# Editing a nanobody against RlpA

The target is the bacterial endolytic peptidoglycan transglycosylase RlpA.

Target sequence: MQHIQKGLLLSLCLLLAACSSRYDESHGGSWRGYSETGYASYYADRYHGKKTASGERYRNNLNSAAHMELPFGSMVRVTNLANGKSVVVKVNDRGAFKNGRIIDLSKSAFSTIGNIREGIIKVKIEVL

Starting nanobody, numbered sequentially rather than by an antibody scheme: QVQLVESGGGLAKPGGSLRLSCVATGTIISSYSLGWYRQAPGKDRELVAEITTRGYTNYADSVKGRFTISRDDAKNAVYLQMSDLKSEDTAVYYCNIRKYRPGGGPGDYYEYWGQGTRVTVSS

Co-folded model of the target and the binder:
């Protein structure tokens, strides 16, 4: 069946292209549409007023974030996967993360989508 | 004892090209984020380009599409290829390396600066 043979080849190519194309476009090019799943934490209060890696000062009450790679100024939707709540943050800082953490949120951003007592929440981030 | 030595600056005409180099000694750059900053007379130092430990790049809007940052961890070096130079690119360019602390917050990083290399773009 010519139909079946062509369908198999197209299916294999589509699967391979779909898996790889989402992530390759984020290197050296546009980050728009980039998404990542992992864990979020938040900054301790003692960092209020401290200078971030971008040069902006951290404020507990503003919606900002640290990410290892995203350009400063990136606008990112952060969704708590347990409850579906989301918040938009500006990336203005860097960090080094362990144990599946991908982002540190300002206290206000974390509080919008989760309870501070949780300390860590599972999130999806999406660059706008 | 960590030292960053920049080279490759100089005089260029508008539309010209220069390649800046920065070689580190006293540390291994593979665990650092690397960057180029510039300071024009009377201005604050500003980020021009950064390249993270995983190789992701970041550029100031004013240089996007004209400048390219790269790293060579085997040579312990970071580069800035500058093309289509404009008079507003005139500045002292500084190499920077930063290593962020795990679990840290704002300001929790080690960093080192080079002494700078001058770039002058004039007709």
């Amino acid at each position: 069946m010519q139909h079946i043979q062509k369908g198999l080849l197209l299916s294999l190519c589509l699967l391979l292209a779909a898996c790889s194309s989402r992530y390759d476009e984020s290197h050296g090019g546009s980050w728009r549409g980039y998404s990542e799943t992992g864990y979020a934490s938040y900054y301790a209060d003692r960092y209020h007023g401290k200078k971030t890696a971008s040069g902006e000062r951290y404020r507990n009450n503003l919606n900002s974030a640290a990410h290892m790679e995203l350009p400063f100024g990136s606008m990112v939707r952060v969704t708590n996967l347990a409850n579906g709540k989301s918040v938009v943050v500006k990336v203005n800082d860097r960090g080094a993360f362990k144990n599946g953490r991908i982002i540190d949120l300002s206290k206000s951003a974390f509080s919008t989508i989760g309870n501070i007592r949780e300390g860590i929440i599972k999130v999806k981030i999406e660059v706008l | 004892q960590v030292q960053l030595v920049e080279s490759g600056g100089g005089l260029a005409k508008p539309g010209g090209s220069l390649r800046l180099s920065c070689v580190a000694t006293g540390t291994i750059i593979s665990s650092y984020s690397l960057g180029w900053y510039r300071q024009a007379p009377g201005k604050d130092r500003e980020l021009v380009a950064e390249i993270t430990t995983r190789g992701y790049t970041n550029y100031a809007d004013s240089v996007k599409g004209r400048f390219t940052i790269s790293r060579d961890d085997a040579k312990n070096a970071v580069y800035l290829q500058m093309s289509d130079l404009k008079s507003e690119d005139t500045a002292v360019y500084y190499c920077n390396i930063r290593k962020y602390r795990p679990g840290g917050g704002p300001g929790d990083y080690y960093e080192y600066w080079g002494q700078g290399t001058r770039v002058t773009v004039s007709s």

All structures and changes in binding described here are computed by a model that judges predicted interfaces, not measured.

## 1. p.Thr52Asn and p.Gly105Thr

In the binder's CDR2, Thr52 rests against target Glu69 and hydrogen-bonds to it. In CDR3, the backbone of Gly105 hydrogen-bonds to target Tyr47.

The candidate ranks far lower than the starting design, which remains the running best. The model cannot place it reliably on the target. Asparagine may miss threonine's bonding geometry, or a branched residue at 105 may distort the loop, but the effects cannot be separated.

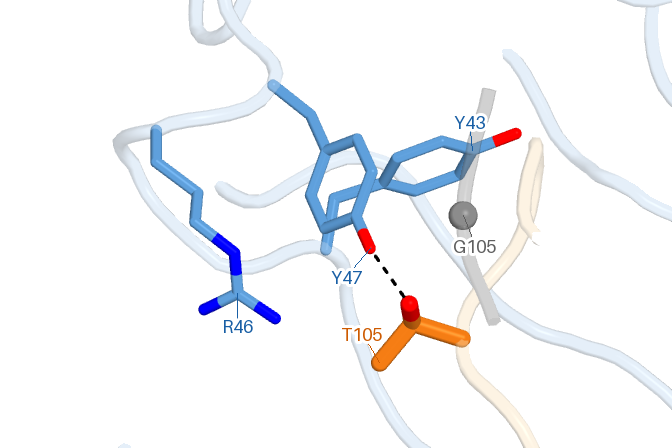
The binder edit p.Gly105Thr, with the old residue in gray, the new side chain in orange, and target Tyr43, Arg46 and Tyr47 in blue. In every panel, a dashed line is a polar contact in that particular model; the text goes by what most predictions agree on, which may be fewer bonds.

## 2. p.Arg54Leu and p.Gly104Asp

Binder Arg54, in CDR2, lies against target Glu69 and forms a salt bridge with it. Gly104, in CDR3, only grazes target Tyr47 and Asp104.

This pair comes out far behind in the prediction, with no dependable bound structure. Charge may explain it: one edit removes a positive partner for a target glutamate, and the other brings a negative charge near a target aspartate.

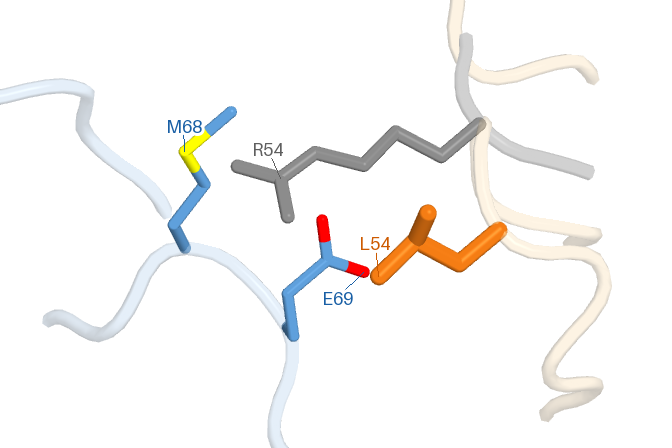
The binder edit p.Arg54Leu beside target Met68 and Glu69.

## 3. p.Tyr100Ile and p.Gly105Ala

Both edits fall in CDR3. Binder Tyr100 lies across target Ala53, Arg94, Gly95 and Ala96, while Gly105 makes its backbone bond to target Tyr47.

The candidate ranks worse, so the starting design stays. Its placement is too uncertain to read contacts from. Isoleucine may cover the surface less well than a flat ring, and even alanine restricts the backbone shapes open to glycine.

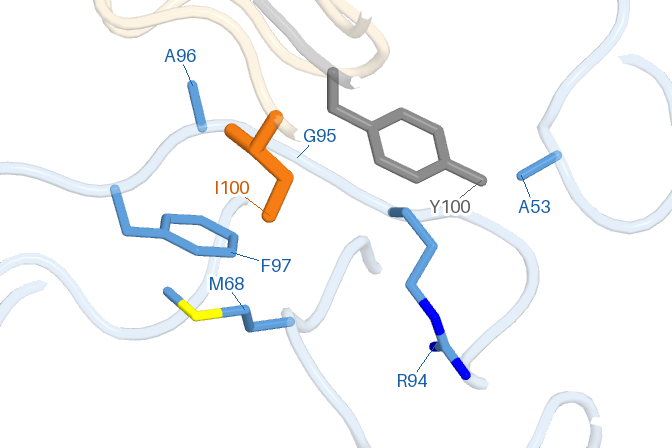
The binder edit p.Tyr100Ile with target Ala53, Arg94, Gly95 and Ala96.

## 4. p.Tyr56Ser and p.Pro102Phe

Binder Tyr56, in CDR2, contacts target Trp31 and Glu69. Pro102, in CDR3, sits against target Ala96 and Lys98.

The candidate is a better predicted binder and becomes the running best, carrying both edits forward. Ser56 gives up Trp31 but stays against Glu69 and adds a hydrogen bond to it. Phe102 keeps proline's partners and also reaches target Phe97, while binder Asp108 settles against target Tyr47. The gain could come from the new polar bond, the change in CDR3, or both.

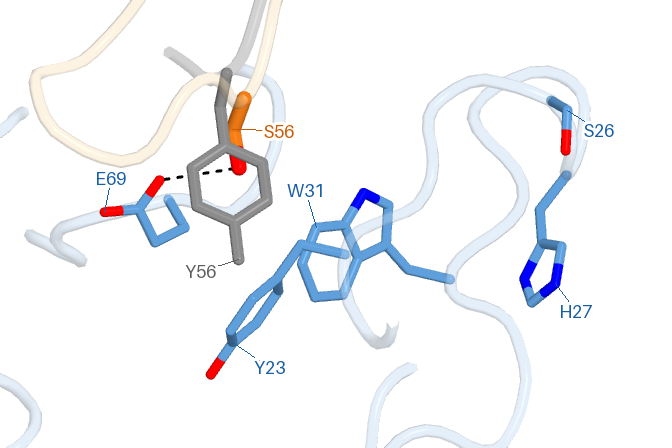
The binder edit p.Tyr56Ser with target Tyr23, Ser26, His27, Trp31 and Glu69.

## 5. p.Phe102Tyr and p.Asp108Gly

Binder Phe102 touches target Ala96, Phe97 and Lys98. Further along CDR3, Asp108 leans on target Tyr47 and hydrogen-bonds to it.

These edits rank lower than the running best and are dropped. Tyr102 loses Ala96, and Gly108 makes no lasting contact with the target. New contacts from binder Ser56 to target Trp31 and binder Tyr109 to target Ala53 do not compensate. Losing the aspartate's hold on Tyr47 is a plausible cost, though the added hydroxyl at 102 may also matter.

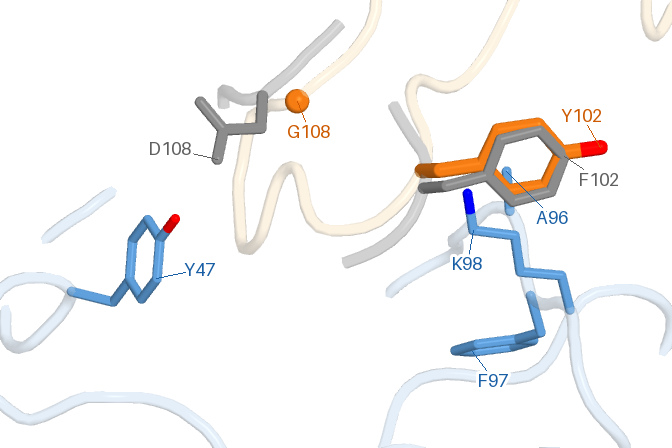
The binder edits p.Phe102Tyr and p.Asp108Gly with target Tyr47, Ala96, Phe97 and Lys98.

## 6. p.Thr52Leu and p.Arg98Met

Binder Thr52 touches and hydrogen-bonds to target Glu69. Arg98, in CDR3, only brushes target Ala53 in the running best.

The result is a much poorer predicted binder, for which the model finds no convincing arrangement. Leucine's side chain cannot hydrogen-bond to Glu69, and methionine removes a positive charge. Together with candidate 1, this suggests that threonine suits position 52, although neither candidate changes it alone.

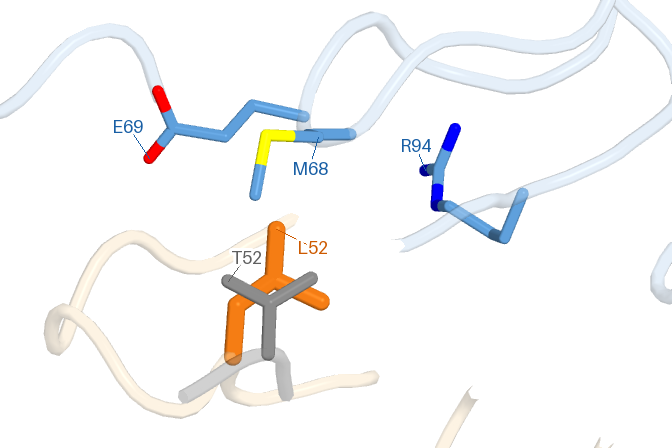
The binder edit p.Thr52Leu with target Met68, Glu69 and Arg94.

## 7. p.Glu50Lys

Binder Glu50, in CDR2, forms a salt bridge with target Arg94. This edit reverses its charge.

The candidate ranks far worse, and its bound position is uncertain. Because the edit stands alone, the loss belongs to position 50. Most likely, lysine turns an attraction to Arg94 into a repulsion.

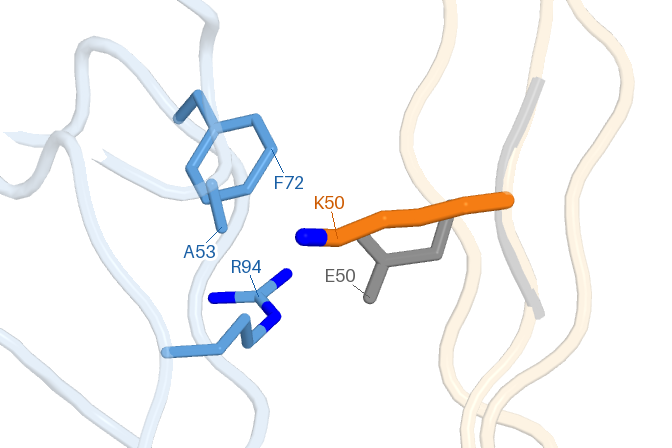
The binder edit p.Glu50Lys, laid onto the running best's pose, with target Ala53, Phe72 and Arg94.

## 8. p.Arg54His and p.Gly107Ile

In the running best, binder Arg54 rests on target Glu69 without its earlier salt bridge. Gly107, in CDR3, makes only glancing contact with target Lys51.

The prediction puts this candidate far behind and offers no trustworthy complex. Histidine is shorter than arginine and mostly neutral, so it may suit Glu69 less well. Isoleucine may also crowd the loop at 107, and either edit could be responsible.

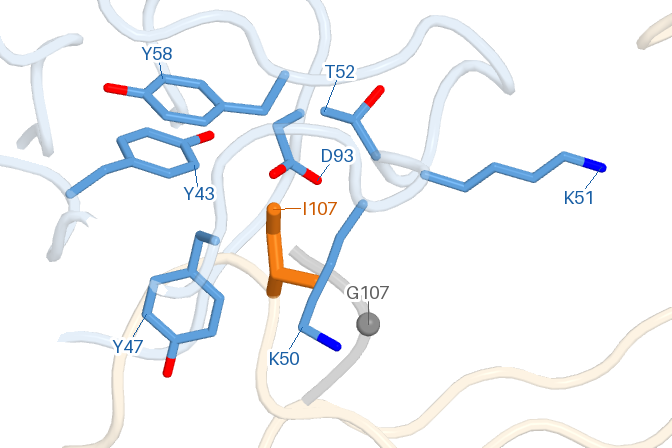
The binder edit p.Gly107Ile with target Tyr47, Lys50, Lys51 and Thr52.

## 9. p.Tyr100Trp

Binder Tyr100 now contacts target Ala53, Arg94 and Gly95. Tryptophan keeps the position aromatic and enlarges it.

This candidate ranks far lower. Trp100 retains those partners and adds target Ala96, so the contacts do not explain the loss. Perhaps the site fits tyrosine's particular shape, which would also agree with the isoleucine in candidate 3.

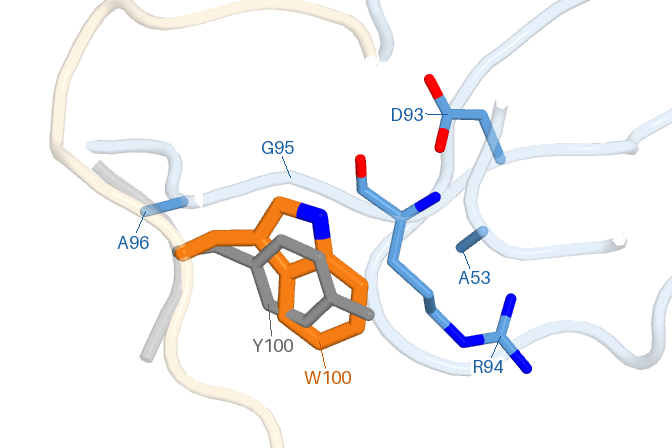
The binder edit p.Tyr100Trp with target Ala53, Asp93, Arg94, Gly95 and Ala96.

## 10. p.Gly104Leu

Binder Gly104 lightly skims target Tyr43, Tyr47 and Asp104.

With leucine there, the design is a far poorer predicted binder. Leu104 approaches more of the target, including Ser41, Tyr42, Ala44 and Arg101, but sits firmly against nothing. Binder Ser56 also loses its packing with target Glu69, as does binder Asp108 with target Tyr47. The added bulk probably shifts how the nanobody sits, so a glycine can matter even when it touches little.

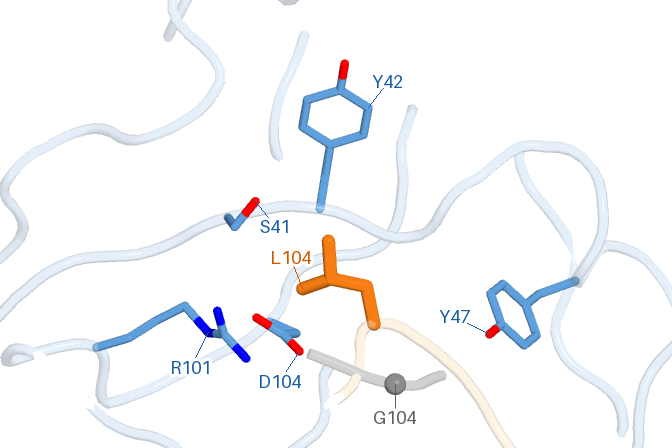
The binder edit p.Gly104Leu with target Ser41, Tyr42, Tyr47, Arg101 and Asp104.

## 11. p.Arg54Ile

Binder Arg54, which lies against target Glu69, becomes a branched hydrophobic residue.

The candidate comes out behind in the prediction. Ile54 still touches Glu69, so contact alone does not account for the difference. Arginine's positive charge may help near the glutamate even without a steady salt bridge, a reading consistent with the leucine and histidine candidates.

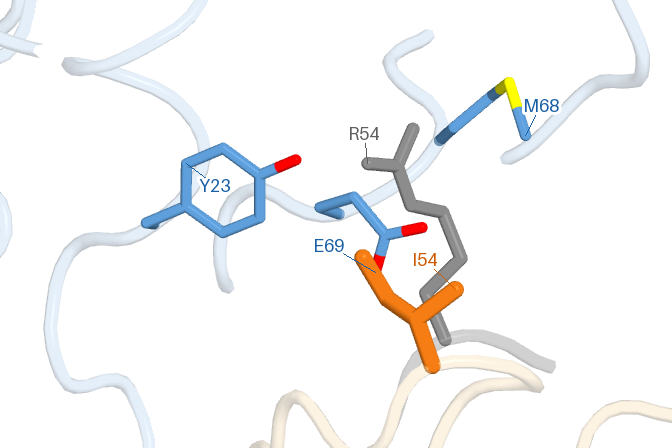
The binder edit p.Arg54Ile with target Tyr23, Met68 and Glu69.

## 12. p.Phe102Ile and p.Gly104Leu

Binder Phe102 lies along target Ala96, Phe97 and Lys98, while Gly104 just reaches target Tyr43, Tyr47 and Asp104.

The pair ranks far worse, leaving candidate 4 as the running best. No reliable complex emerges. Since p.Gly104Leu causes a large loss by itself, it could account for this one, and little can be concluded about isoleucine at 102.

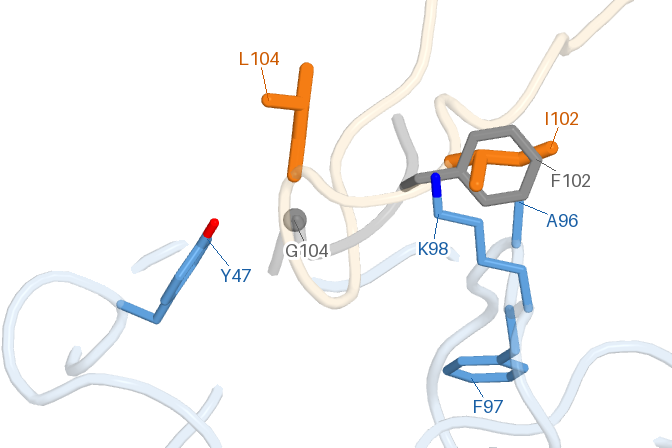
The binder edits p.Phe102Ile and p.Gly104Leu with target Tyr47, Ala96, Phe97 and Lys98.

## 13. p.Asn58Tyr

Binder Asn58, in CDR2, has only faint contact with target Pro71, Phe72 and Arg94.

The candidate ranks higher and becomes the running best. The binder's new Tyr58 sits against Pro71 and Phe72, and binder Glu50 gains contact with Phe72 too. Proline and phenylalanine offer nonpolar ring surfaces, which an aromatic side chain probably covers better than a short, polar amide.

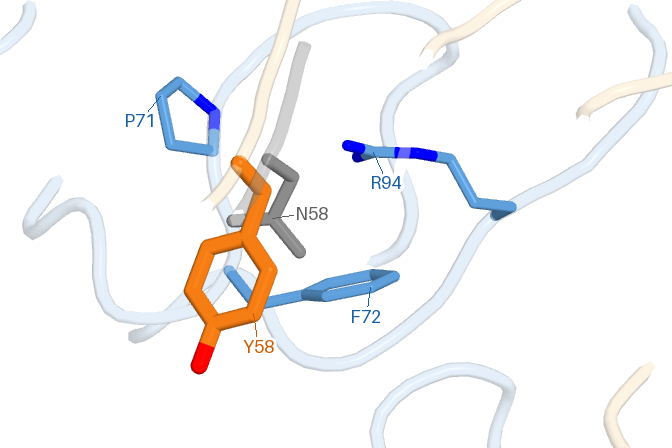
The binder edit p.Asn58Tyr with target Pro71, Phe72 and Arg94.

## 14. p.Pro106Phe and p.Asp108Trp

Binder Pro106, in CDR3, nestles among target Tyr43, Tyr47, Lys50, Thr52 and Tyr58. Binder Asp108 touches and hydrogen-bonds to target Tyr47.

This candidate falls far behind the running best in the prediction. Phe106 gains target Lys51 and a backbone bond to Tyr47 but loses target Tyr58, and Trp108 finds no stable partner. Binder Gly105 loses its bond to Tyr47, while binder Ser56 bonds to the backbone of target Glu69 instead of its side chain. One or both large rings probably disturb the close fit around Tyr47.

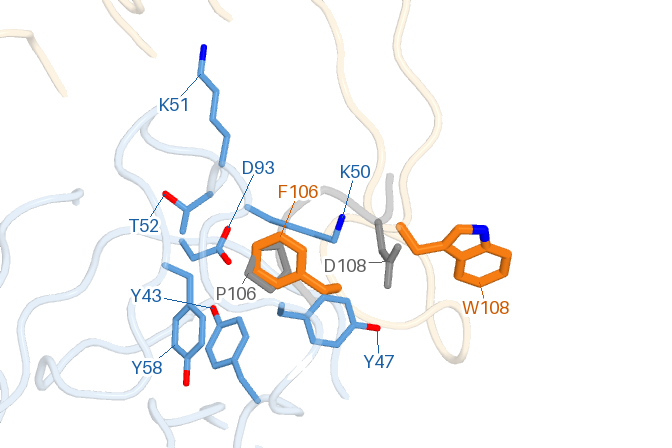
The binder edits p.Pro106Phe and p.Asp108Trp with target Tyr43, Tyr47, Lys50, Lys51, Thr52 and Tyr58.

## 15. p.Ser33Asn and p.Phe102Ile

Binder Ser33, in CDR1, has no consistent contact with the target. Binder Phe102 meets target Ala96, Phe97 and Lys98.

The candidate comes out ahead in the prediction, and both edits join the running best. Asn33 grazes target Arg94. Ile102 keeps only Lys98, but binder Gly103 regains a backbone-to-backbone hydrogen bond with target Ala96 that the starting design had. A smaller residue at 102 may let the backbones meet, although neither edit can be credited alone. The result also supports Leu104 as the main problem in candidate 12.

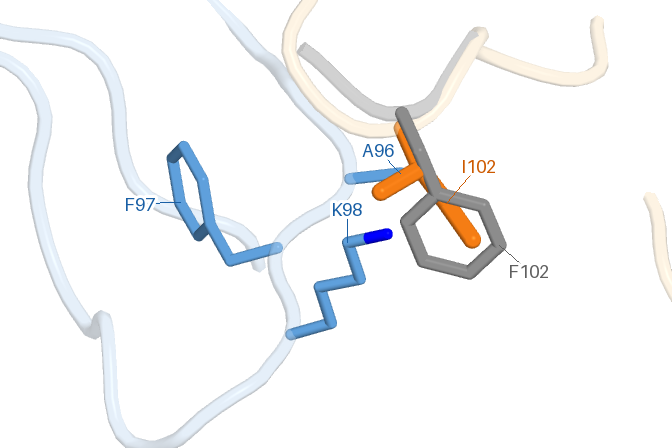
The binder edit p.Phe102Ile with target Ala96, Phe97 and Lys98.

## The resulting design

Candidate 15 is the best overall. It differs from the start by p.Ser33Asn, p.Tyr56Ser, p.Asn58Tyr and p.Pro102Ile, ranks far higher, and has a confidently predicted interface.

Final sequence: QVQLVESGGGLAKPGGSLRLSCVATGTIISSYNLGWYRQAPGKDRELVAEITTRGSTYYADSVKGRFTISRDDAKNAVYLQMSDLKSEDTAVYYCNIRKYRIGGGPGDYYEYWGQGTRVTVSS

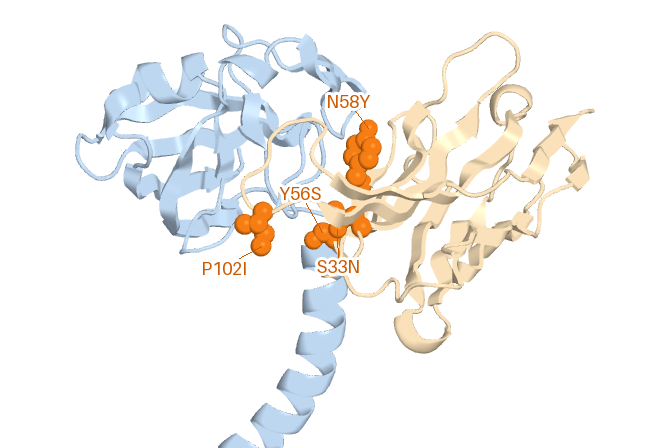
The whole final complex, with the target in pale blue, the binder in pale orange, and side chains that differ from the start as orange spheres.

## What this target wants from a binder

Around target Glu69, the predictions favor hydrogen-bond donors and positive charge, supplied by binder Thr52, Ser56 and Arg54. They favor an acid at binder position 50, opposite target Arg94. Target Pro71 and Phe72 suit an aromatic ring at binder position 58, with framework Leu47 also covering Phe72.

In CDR3, the favored design keeps Tyr100 against target Ala53, Arg94 and Gly95, and compact Pro106 among the target's tyrosines. Binder Asp108 and the Gly105 backbone hydrogen-bond to target Tyr47, while the Gly103 backbone pairs with target Ala96. Binder position 102 accepts a hydrophobic side chain beside target Lys98, and it need not be aromatic. The choices at binder positions 33, 56 and 102 are supported only by paired edits.

The predictions argue most directly against lysine at binder position 50, isoleucine at 54, tryptophan at 100 and bulk at 104. Paired edits also caution against replacing binder Thr52, Gly105, Pro106, Gly107 or Asp108. Added size is most clearly favored at binder position 58, where a nonpolar surface can receive it, and is disfavored in the glycine-rich stretch of CDR3.